# Side-chain substitutions in a minibinder against TonB

The target was the C-terminal region of a TonB protein from Flavobacteriaceae.

Target sequence: MRKFLILLMVCGFTSCDFFESKDAKTQKLVNQEMQNIDWNEVDQYPLFSKCDETVTKVLQKKCFEETLFLHILEMLQENEFTVDNEVKDTVYVEFTSENNGSITVLNILNSEIFGSRKAEFDEKIEQSLNSLPQLEPALKRGIPIRSKFRIPIVINPK

Starting binder sequence: GEYELKLPDGTIILLRLEPEELSPGEKALNAKIFSRYEAYRIALDLVEAERRSRRTGEGAEEIERLRRELKAYKNSEDAYAAAKAELDAEEAQ

Predicted structure:
């Protein structure tokens, strides 16, 4: 009898924890959802004004890539960059797409392959990408987010 | 995909786009941005439901659910005020 009553009293005090308030349960679910988001993956890529926002993610990615790479190609051709290496080599350009649609270069790796023109190459890459107009930003569940990308530029001298 | 481009000197360039890992701070920034937008969306739904309920006398359960969802966000009060201002501006037009 006393042990059963004590158990009921303990269950009574802990019942509030067992029957969480709707507010507390909702807070838990929101927090769990936020922690489960993969911020490294976007649902929609940054979008240049010439690119169609109504097509599939794959086609949007393609339009983003082609437009971006055309700018890089034009810079390389206009400035006549060449490589002295006899061996295939790779320059890495790391950049962000901000939640407002701005593109910012973060890092340029292995541009030493341009020798005395390294500083010029780095400056021209930064100017080319940082001067892009504001894009429609990358989206996650319809929300503009910061995304980070890398461009391996593989150079095969001939 | 992978893109192949040829420079005027005959050099072949291959490019592709790869995702890059966000830092913990960049992930936290995205979570903060996400929370602002989600709270604002919920706040818009809430204000609309409240206005509809004033006209119809119905919808109390939906309103309580939306209030609970909105309250789960740190910026809930700012989001509600912004949503109300937006919808007031639309009604004035």
């Amino acid at each position: 009898m006393r042990k059963f009553l004590i158990l009921l009293m303990v269950c009574g005090f802990t019942s509030c924890d067992f029957f969480e308030s709707k507010d507390a349960k909702t807070q838990k679910l929101v927090n769990q959802e936020m922690q489960n988001i993969d911020w490294n993956e976007v649902d929609q890529y940054p979008l240049f004004s010439k690119c169609d926002e109504t097509v599939t993610k794959v086609l949007q990615k393609k339009c983003f890539e082609e437009t971006l790479f055309l700018h890089i190609l034009e810079m390389l051709q206009e400035n006549e960059f060449t490589v002295d290496n006899e061996v295939k080599d790779t320059v890495y350009v790391e950049f962000t797409s901000e939640n407002n649609g701005s593109i910012t270069v973060l890092n340029i790796l292995n541009s030493e392959i341009f020798g005395s023109r390294k500083a010029e190459f780095d400056e021209k890459i930064e100017q080319s990408l940082n001067s892009l107009p504001q894009l429609e930003p990358a989206l996650k569940r319809g929300i503009p987010i910061r995304s980070k990308f890398r461009i391996p530029i593989v150079i095969n001298p001939k | 995909g992978e893109y192949e481009l040829k420079l005027p000197d005959g050099t072949i360039i291959l490019l592709r786009l790869e995702p890059e890992e966000l830092s913990p701070g960049e992930k936290a920034l995205n979570a903060k941005i996400f929370s602002r937008y989600e709270a604002y969306r919920i706040a818009l739904d809430l204000v609309e439901a409240e206005r509809r309920s004033r006209r119809t006398g119905e919808g109390a359960e939906e309103i309580e659910r939306l209030r609970r969802e909105l309250k789960a966000y740190k910026n809930s009060e700012d989001a509600y005020a912004a949503a109300k201002a937006e919808l007031d501006a639309e009604e004035a037009q």

All structures and binding changes here were predicted by a model, not measured.

Candidate 1. The binder substitutions Arg16Asn, in a loop, and Lys27Tyr, in helix 1, ranked far lower than the starting design. Arg16 had rested against target Pro152, and Lys27 against target Trp39. The variant could not be placed reliably on the target, so there were no new contacts to explain the drop.

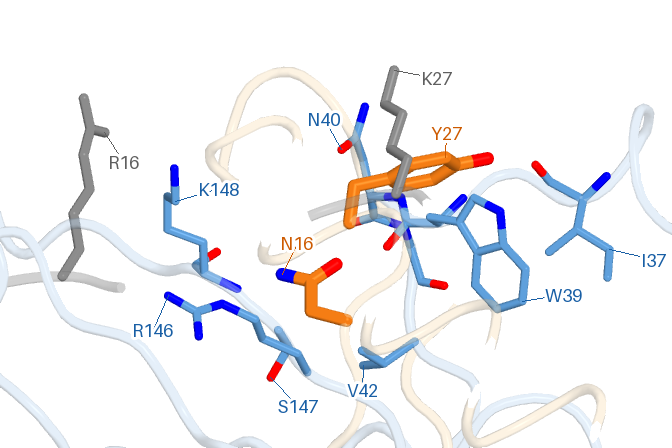
Arg16Asn and Lys27Tyr are overlaid on the earlier pose, with old side chains gray, new ones orange and target residues, including Trp39 and Lys148, blue. Each close-up shows one of several predicted models, with close polar atoms joined by dashes; a bond that most other predictions lack is treated as absent in the text.

Candidate 2. Glu21Leu in strand 3 and Lys71Tyr in helix 2 left the ranking about level with the start. Position 21 traded a hydrogen bond to target Asn40 for a backbone bond to target Lys148. Position 71 lost its salt bridge to target Asp23, suggesting that this charge pair was dispensable.

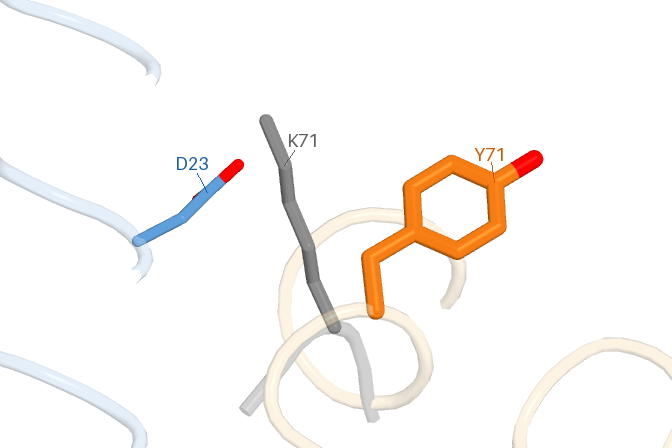
Lys71Tyr is shown with target Asp23.

Candidate 3. Ile13Ser in strand 2, together with Arg16Lys, made little difference to the modelled interaction. Serine gave up packing against target Ile153 and Ile155 but formed a backbone hydrogen bond with Val154, which may have compensated. Lys16 kept the positive charge and only grazed the target.

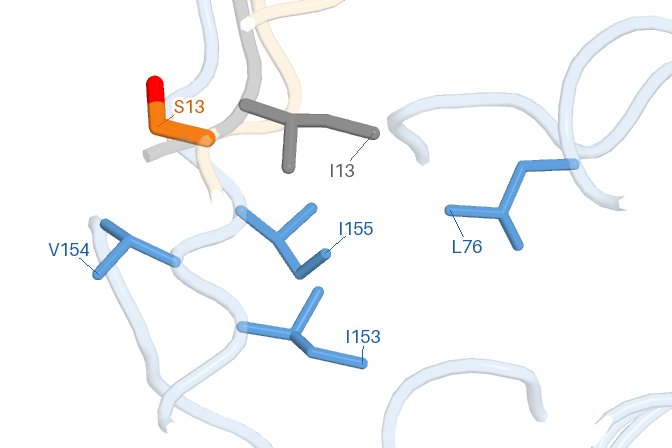
Ile13Ser appears beside target Leu76, Ile153, Val154 and Ile155.

Candidate 4. Leu15Glu in strand 2 and Arg16Gln were computed to be unfavorable. Leu15 had sat among target Phe69, Ile72, Ile151 and Ile153. The binder now adopted a different pose, with Glu15 pairing with target Arg150 and Gln16 lying against target Trp39. The hydrophobic patch probably could not accommodate a charge.

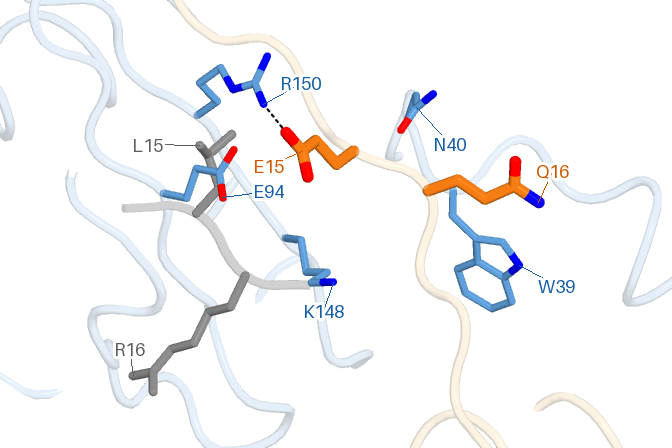
Leu15Glu and Arg16Gln are shown near target Trp39, Lys148 and Arg150, with the old binder overlaid on the new pose.

Candidate 5. With the loop substitutions Asp9Glu and Leu17Phe, the modelled interaction got weaker. Position 9 lost most of its contact with target Thr82. Phe17 kept leucine's contacts with target Phe64, Glu65 and Phe149 and added Lys61 and Phe69, but lost Phe95. The ring may have fitted this pocket less well.

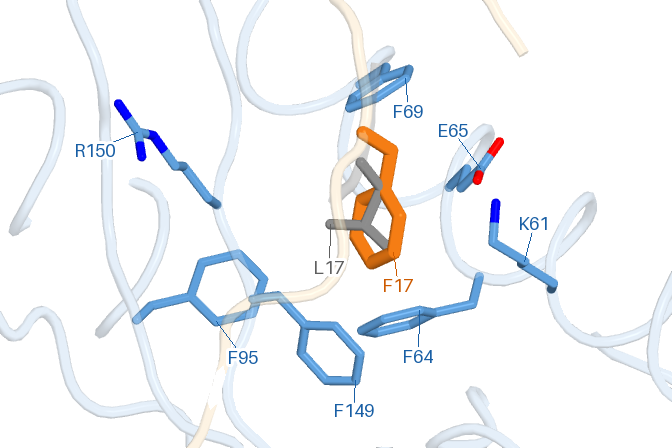
Leu17Phe is drawn among target Phe64, Phe69, Phe95 and Phe149.

Candidate 6. Arg68Asn and Lys71Leu, both in helix 2, were computed to be roughly neutral. Asn68 removed a positive charge near target Lys22 but made no lasting contact, while Leu71 exchanged the salt bridge to target Asp23 for packing against Phe19. Gains and losses may have cancelled.

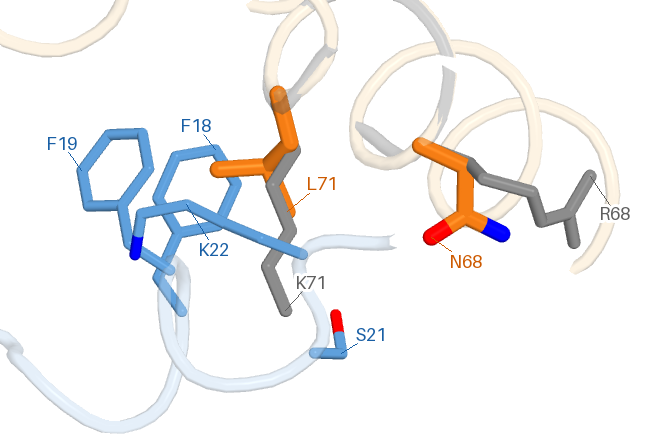
Arg68Asn and Lys71Leu appear near target Phe19 and Lys22, with the old binder overlaid on the new pose.

Candidate 7. Glu38Ile in helix 1 and Tyr73Glu in a loop ranked about the same as the start, which remained the best design so far. The old side chains had packed against target Ile143 and Val30, respectively. Their replacements only brushed the target, so those contacts probably contributed little.

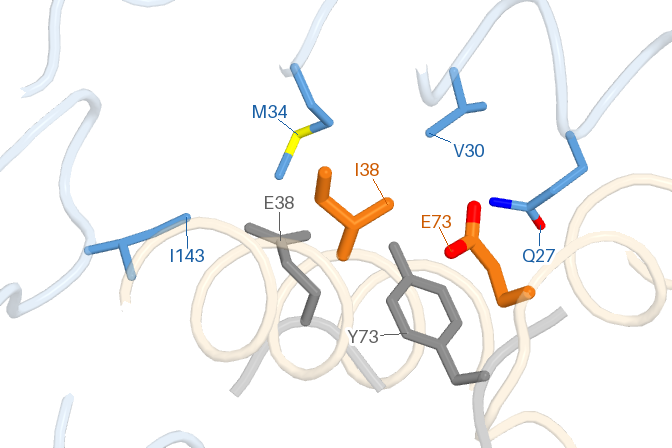
Glu38Ile and Tyr73Glu are shown with target Gln27, Val30, Met34 and Ile143.

Candidate 8. Leu22Phe in strand 3 and Ala31Val in helix 1 ranked higher, and both were carried forward. Leu22 had packed against target Trp39 and Lys148. In a shifted pose, Phe22 reached target Trp39, Asn40, Val42, Tyr45, Ile145, Ser147 and Phe149. Position 31 lost its contact with target Trp39, and binder Glu26 lost its salt bridges. Filling a largely hydrophobic pocket with a ring plausibly outweighed these losses, although neither substitution was tested alone.

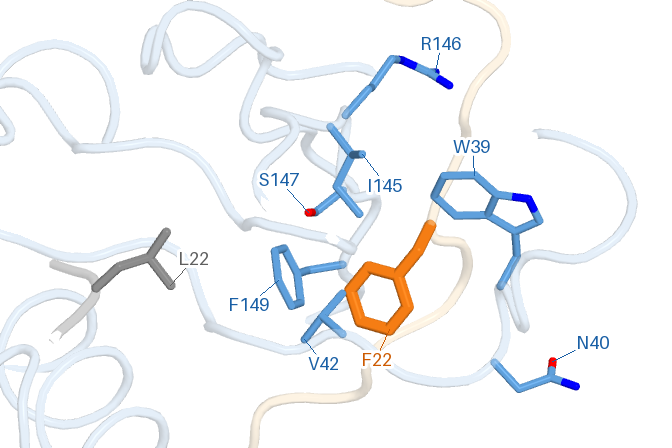
Leu22Phe is drawn with target Trp39, Val42, Ile145 and Phe149, with the old binder overlaid on the new pose.

Candidate 9. Leu7Gln in strand 1 and Ile13Thr ranked far lower than candidate 8, the best design so far. Position 7 lost its packing against target Gln77 and Glu80, as did position 13 against target Leu76 and Ile155. Thr13 gained a backbone bond to target Val154, but the pose shifted and binder Ile12 and Leu14 lost their backbone bonds. Since serine had been tolerated at position 13 earlier, disturbed strand pairing seemed a likelier cause than polarity alone.

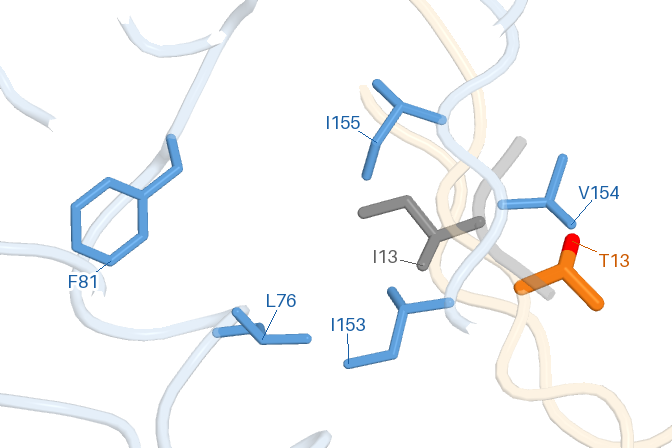
Ile13Thr appears with target Leu76, Val154 and Ile155.

Candidate 10. The modelled interaction got much weaker with Leu15Val and the helix 1 substitution Ile33Met. The shorter valine stayed in its hydrophobic patch but no longer reached target Ile72. Met33 retained target Ile143 while losing Val30, Glu33 and Met34. Poorer packing at either site could have been responsible.

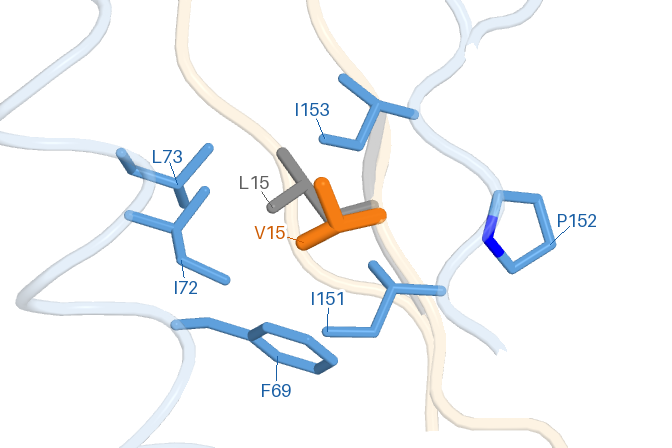
Leu15Val is shown among target Phe69, Ile72, Leu73 and Ile151.

Candidate 11. Phe22Val, paired with Leu87Gly in helix 3, was computed to be strongly unfavorable. Valine still touched target Trp39 and Ile145 but fell short of Val42, Tyr45 and Phe149, consistent with a pocket that prefers a large side chain. Leu87 had hardly touched the target, though glycine might have destabilized its helix.

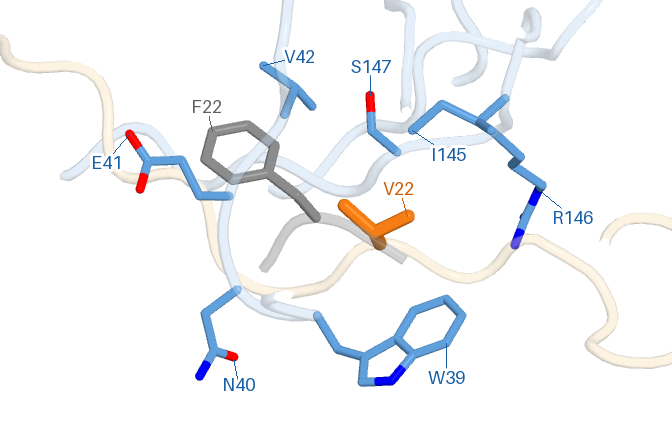
Phe22Val is drawn beside target Trp39, Val42 and Ile145.

Candidate 12. Leu7Gln and the strand 3 substitution Glu20Leu made the modelled interaction stronger, and this became the best design so far. Leu20 gave up a salt bridge to target Arg150, kept the backbone bond to Lys148, and added packing against Glu94 and Phe149. Leucine may have suited the long aliphatic stems of the target's lysine and arginine while avoiding repulsion from Glu94. Gln7 formed a hydrogen bond to the backbone of target Phe81. It had also been in candidate 9, so its partner substitution evidently mattered.

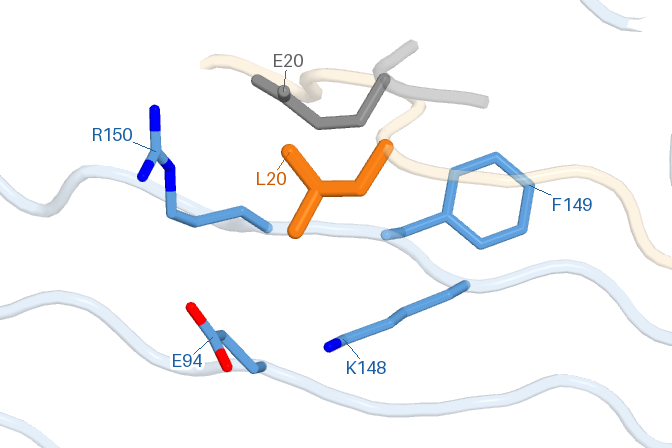
Glu20Leu appears with target Glu94, Lys148, Phe149 and Arg150.

Candidate 13. Leu14Gln in strand 2 and Phe34Glu in helix 1 ranked far below candidate 12. Position 14 kept its backbone bond to target Val154. Phe34 had lain against Asp23, Thr26 and Val30 on a target helix, whereas glutamate found no stable partner, making it the likelier cause.

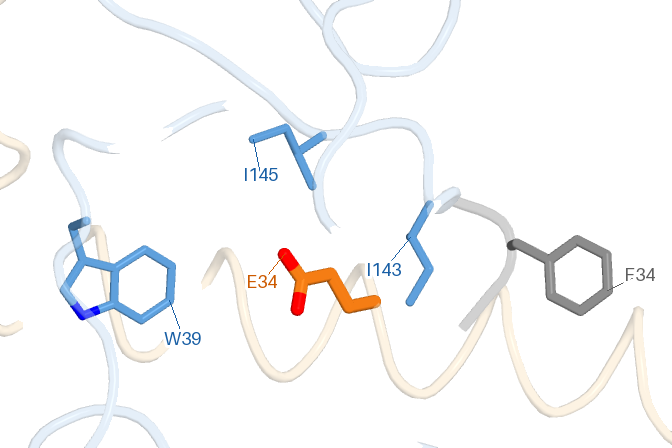
Phe34Glu is shown with target Trp39, Ile143 and Ile145, with the old binder overlaid on the new pose.

Candidate 14. Gly1Leu at the binder's N-terminus and Tyr40His in helix 1 weakened the modelled interaction greatly. Position 1 swapped a backbone hydrogen bond to target Glu65 for packing against Lys62. His40 lost tyrosine's contact with target Leu29, and neighboring binder Arg41 lost its salt bridge to target Asp23, suggesting that helix 1 had loosened.

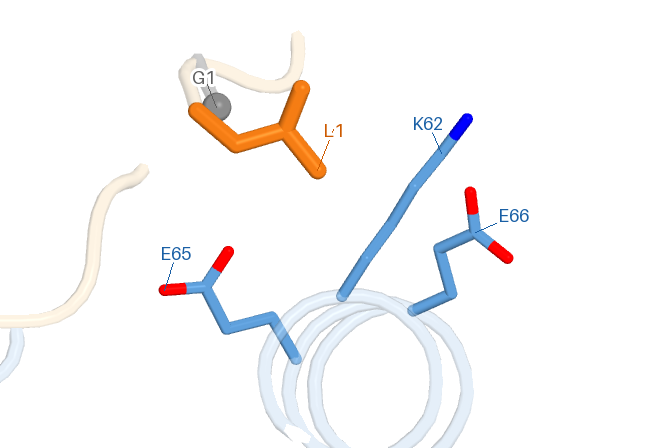
Gly1Leu is drawn near target Lys62, Glu65 and Glu66.

Candidate 15. Ser23Val in strand 3, combined with Tyr40His, was computed to be highly unfavorable. Val23 preserved the backbone bond to target Arg146 and added packing there. His40 again lost target Leu29, and binder Arg41 again lost its salt bridge. The repetition pointed to Tyr40His without isolating it.

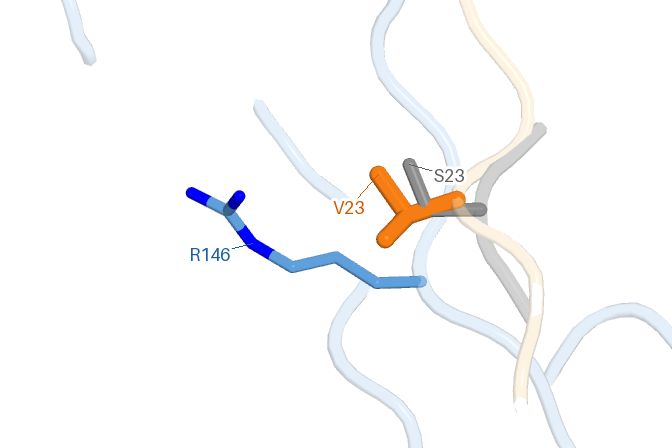
Ser23Val appears beside target Arg146.

Candidate 16. Arg16Met and the helix 1 substitution Leu44Ala ranked much lower. Methionine stayed against target Pro152 and gained a backbone bond to it. Alanine lost leucine's packing against target Lys22 and Lys25, and binder Tyr40 and Arg41 also shed contacts, so the trouble probably lay along the helix.

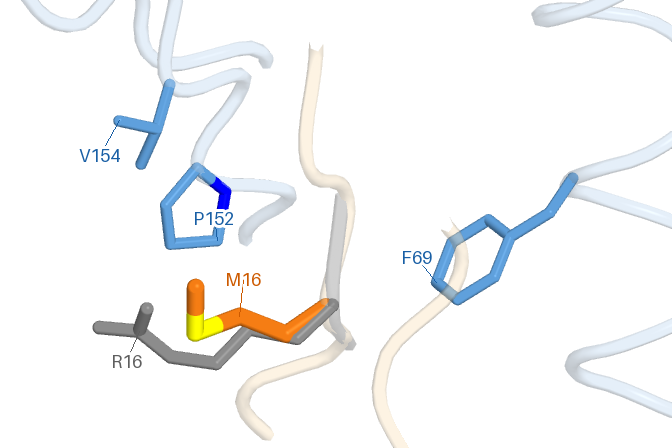
Arg16Met is shown with target Phe69, Pro152 and Val154.

Candidate 17. With Phe34Trp and Tyr40Pro, the modelled interaction became far weaker. Tryptophan kept phenylalanine's contacts and added target Gln27. Pro40 lost target Leu29, and binder Tyr37 came away from target Thr26 and Val30. Proline cannot donate a backbone hydrogen bond and may have distorted helix 1.

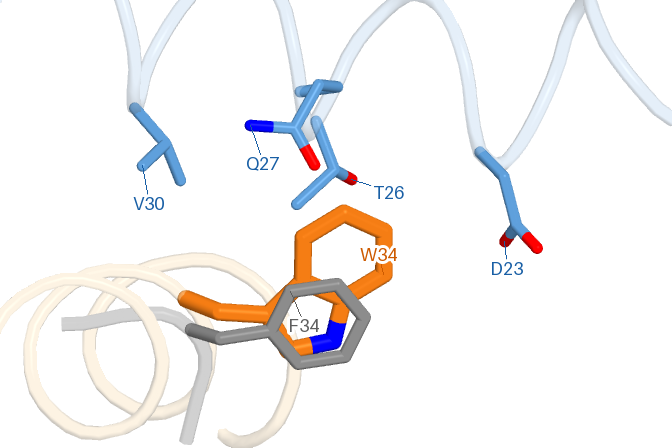
Phe34Trp is drawn with target Asp23, Thr26, Gln27 and Val30.

The best design overall was candidate 12, carrying Leu7Gln, Glu20Leu, Leu22Phe and Ala31Val. It ranked far higher than the start, and its interface was predicted with confidence.

Final binder sequence: GEYELKQPDGTIILLRLEPLEFSPGEKALNVKIFSRYEAYRIALDLVEAERRSRRTGEGAEEIERLRRELKAYKNSEDAYAAAKAELDAEEAQ

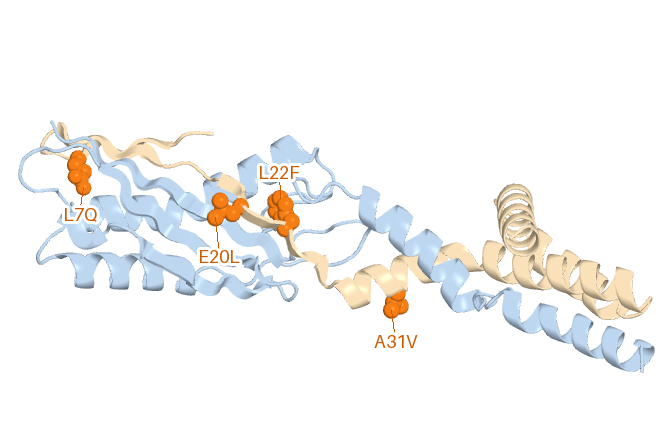
The final complex shows the target in pale blue and the binder in pale orange, with side chains that differ from the start as orange spheres.

The predictions favored a binder whose strands paired backbone to backbone with the target between Arg146 and Asn156, supported by well-fitted hydrophobic side chains. In the binder, these were leucines at positions 15 and 17 around target Phe69, a leucine at 20 near target Glu94, and an aromatic ring at 22 beside target Trp39 and Phe149. They also favored bulky residues along binder helix 1, where Ile33, Phe34, Tyr37, Tyr40 and Leu44 met the target helix running from Lys22 to Met34, and binder Arg41 paired with target Asp23.

Because substitutions came in pairs, these individual preferences remained inferences. The predictions argued against putting a charge at binder position 15 or 34, shrinking 15, 22 or 44, enlarging 17, replacing Tyr40 with histidine or proline, or disturbing the strand pairing. Some salt bridges appeared expendable when closer packing took their place.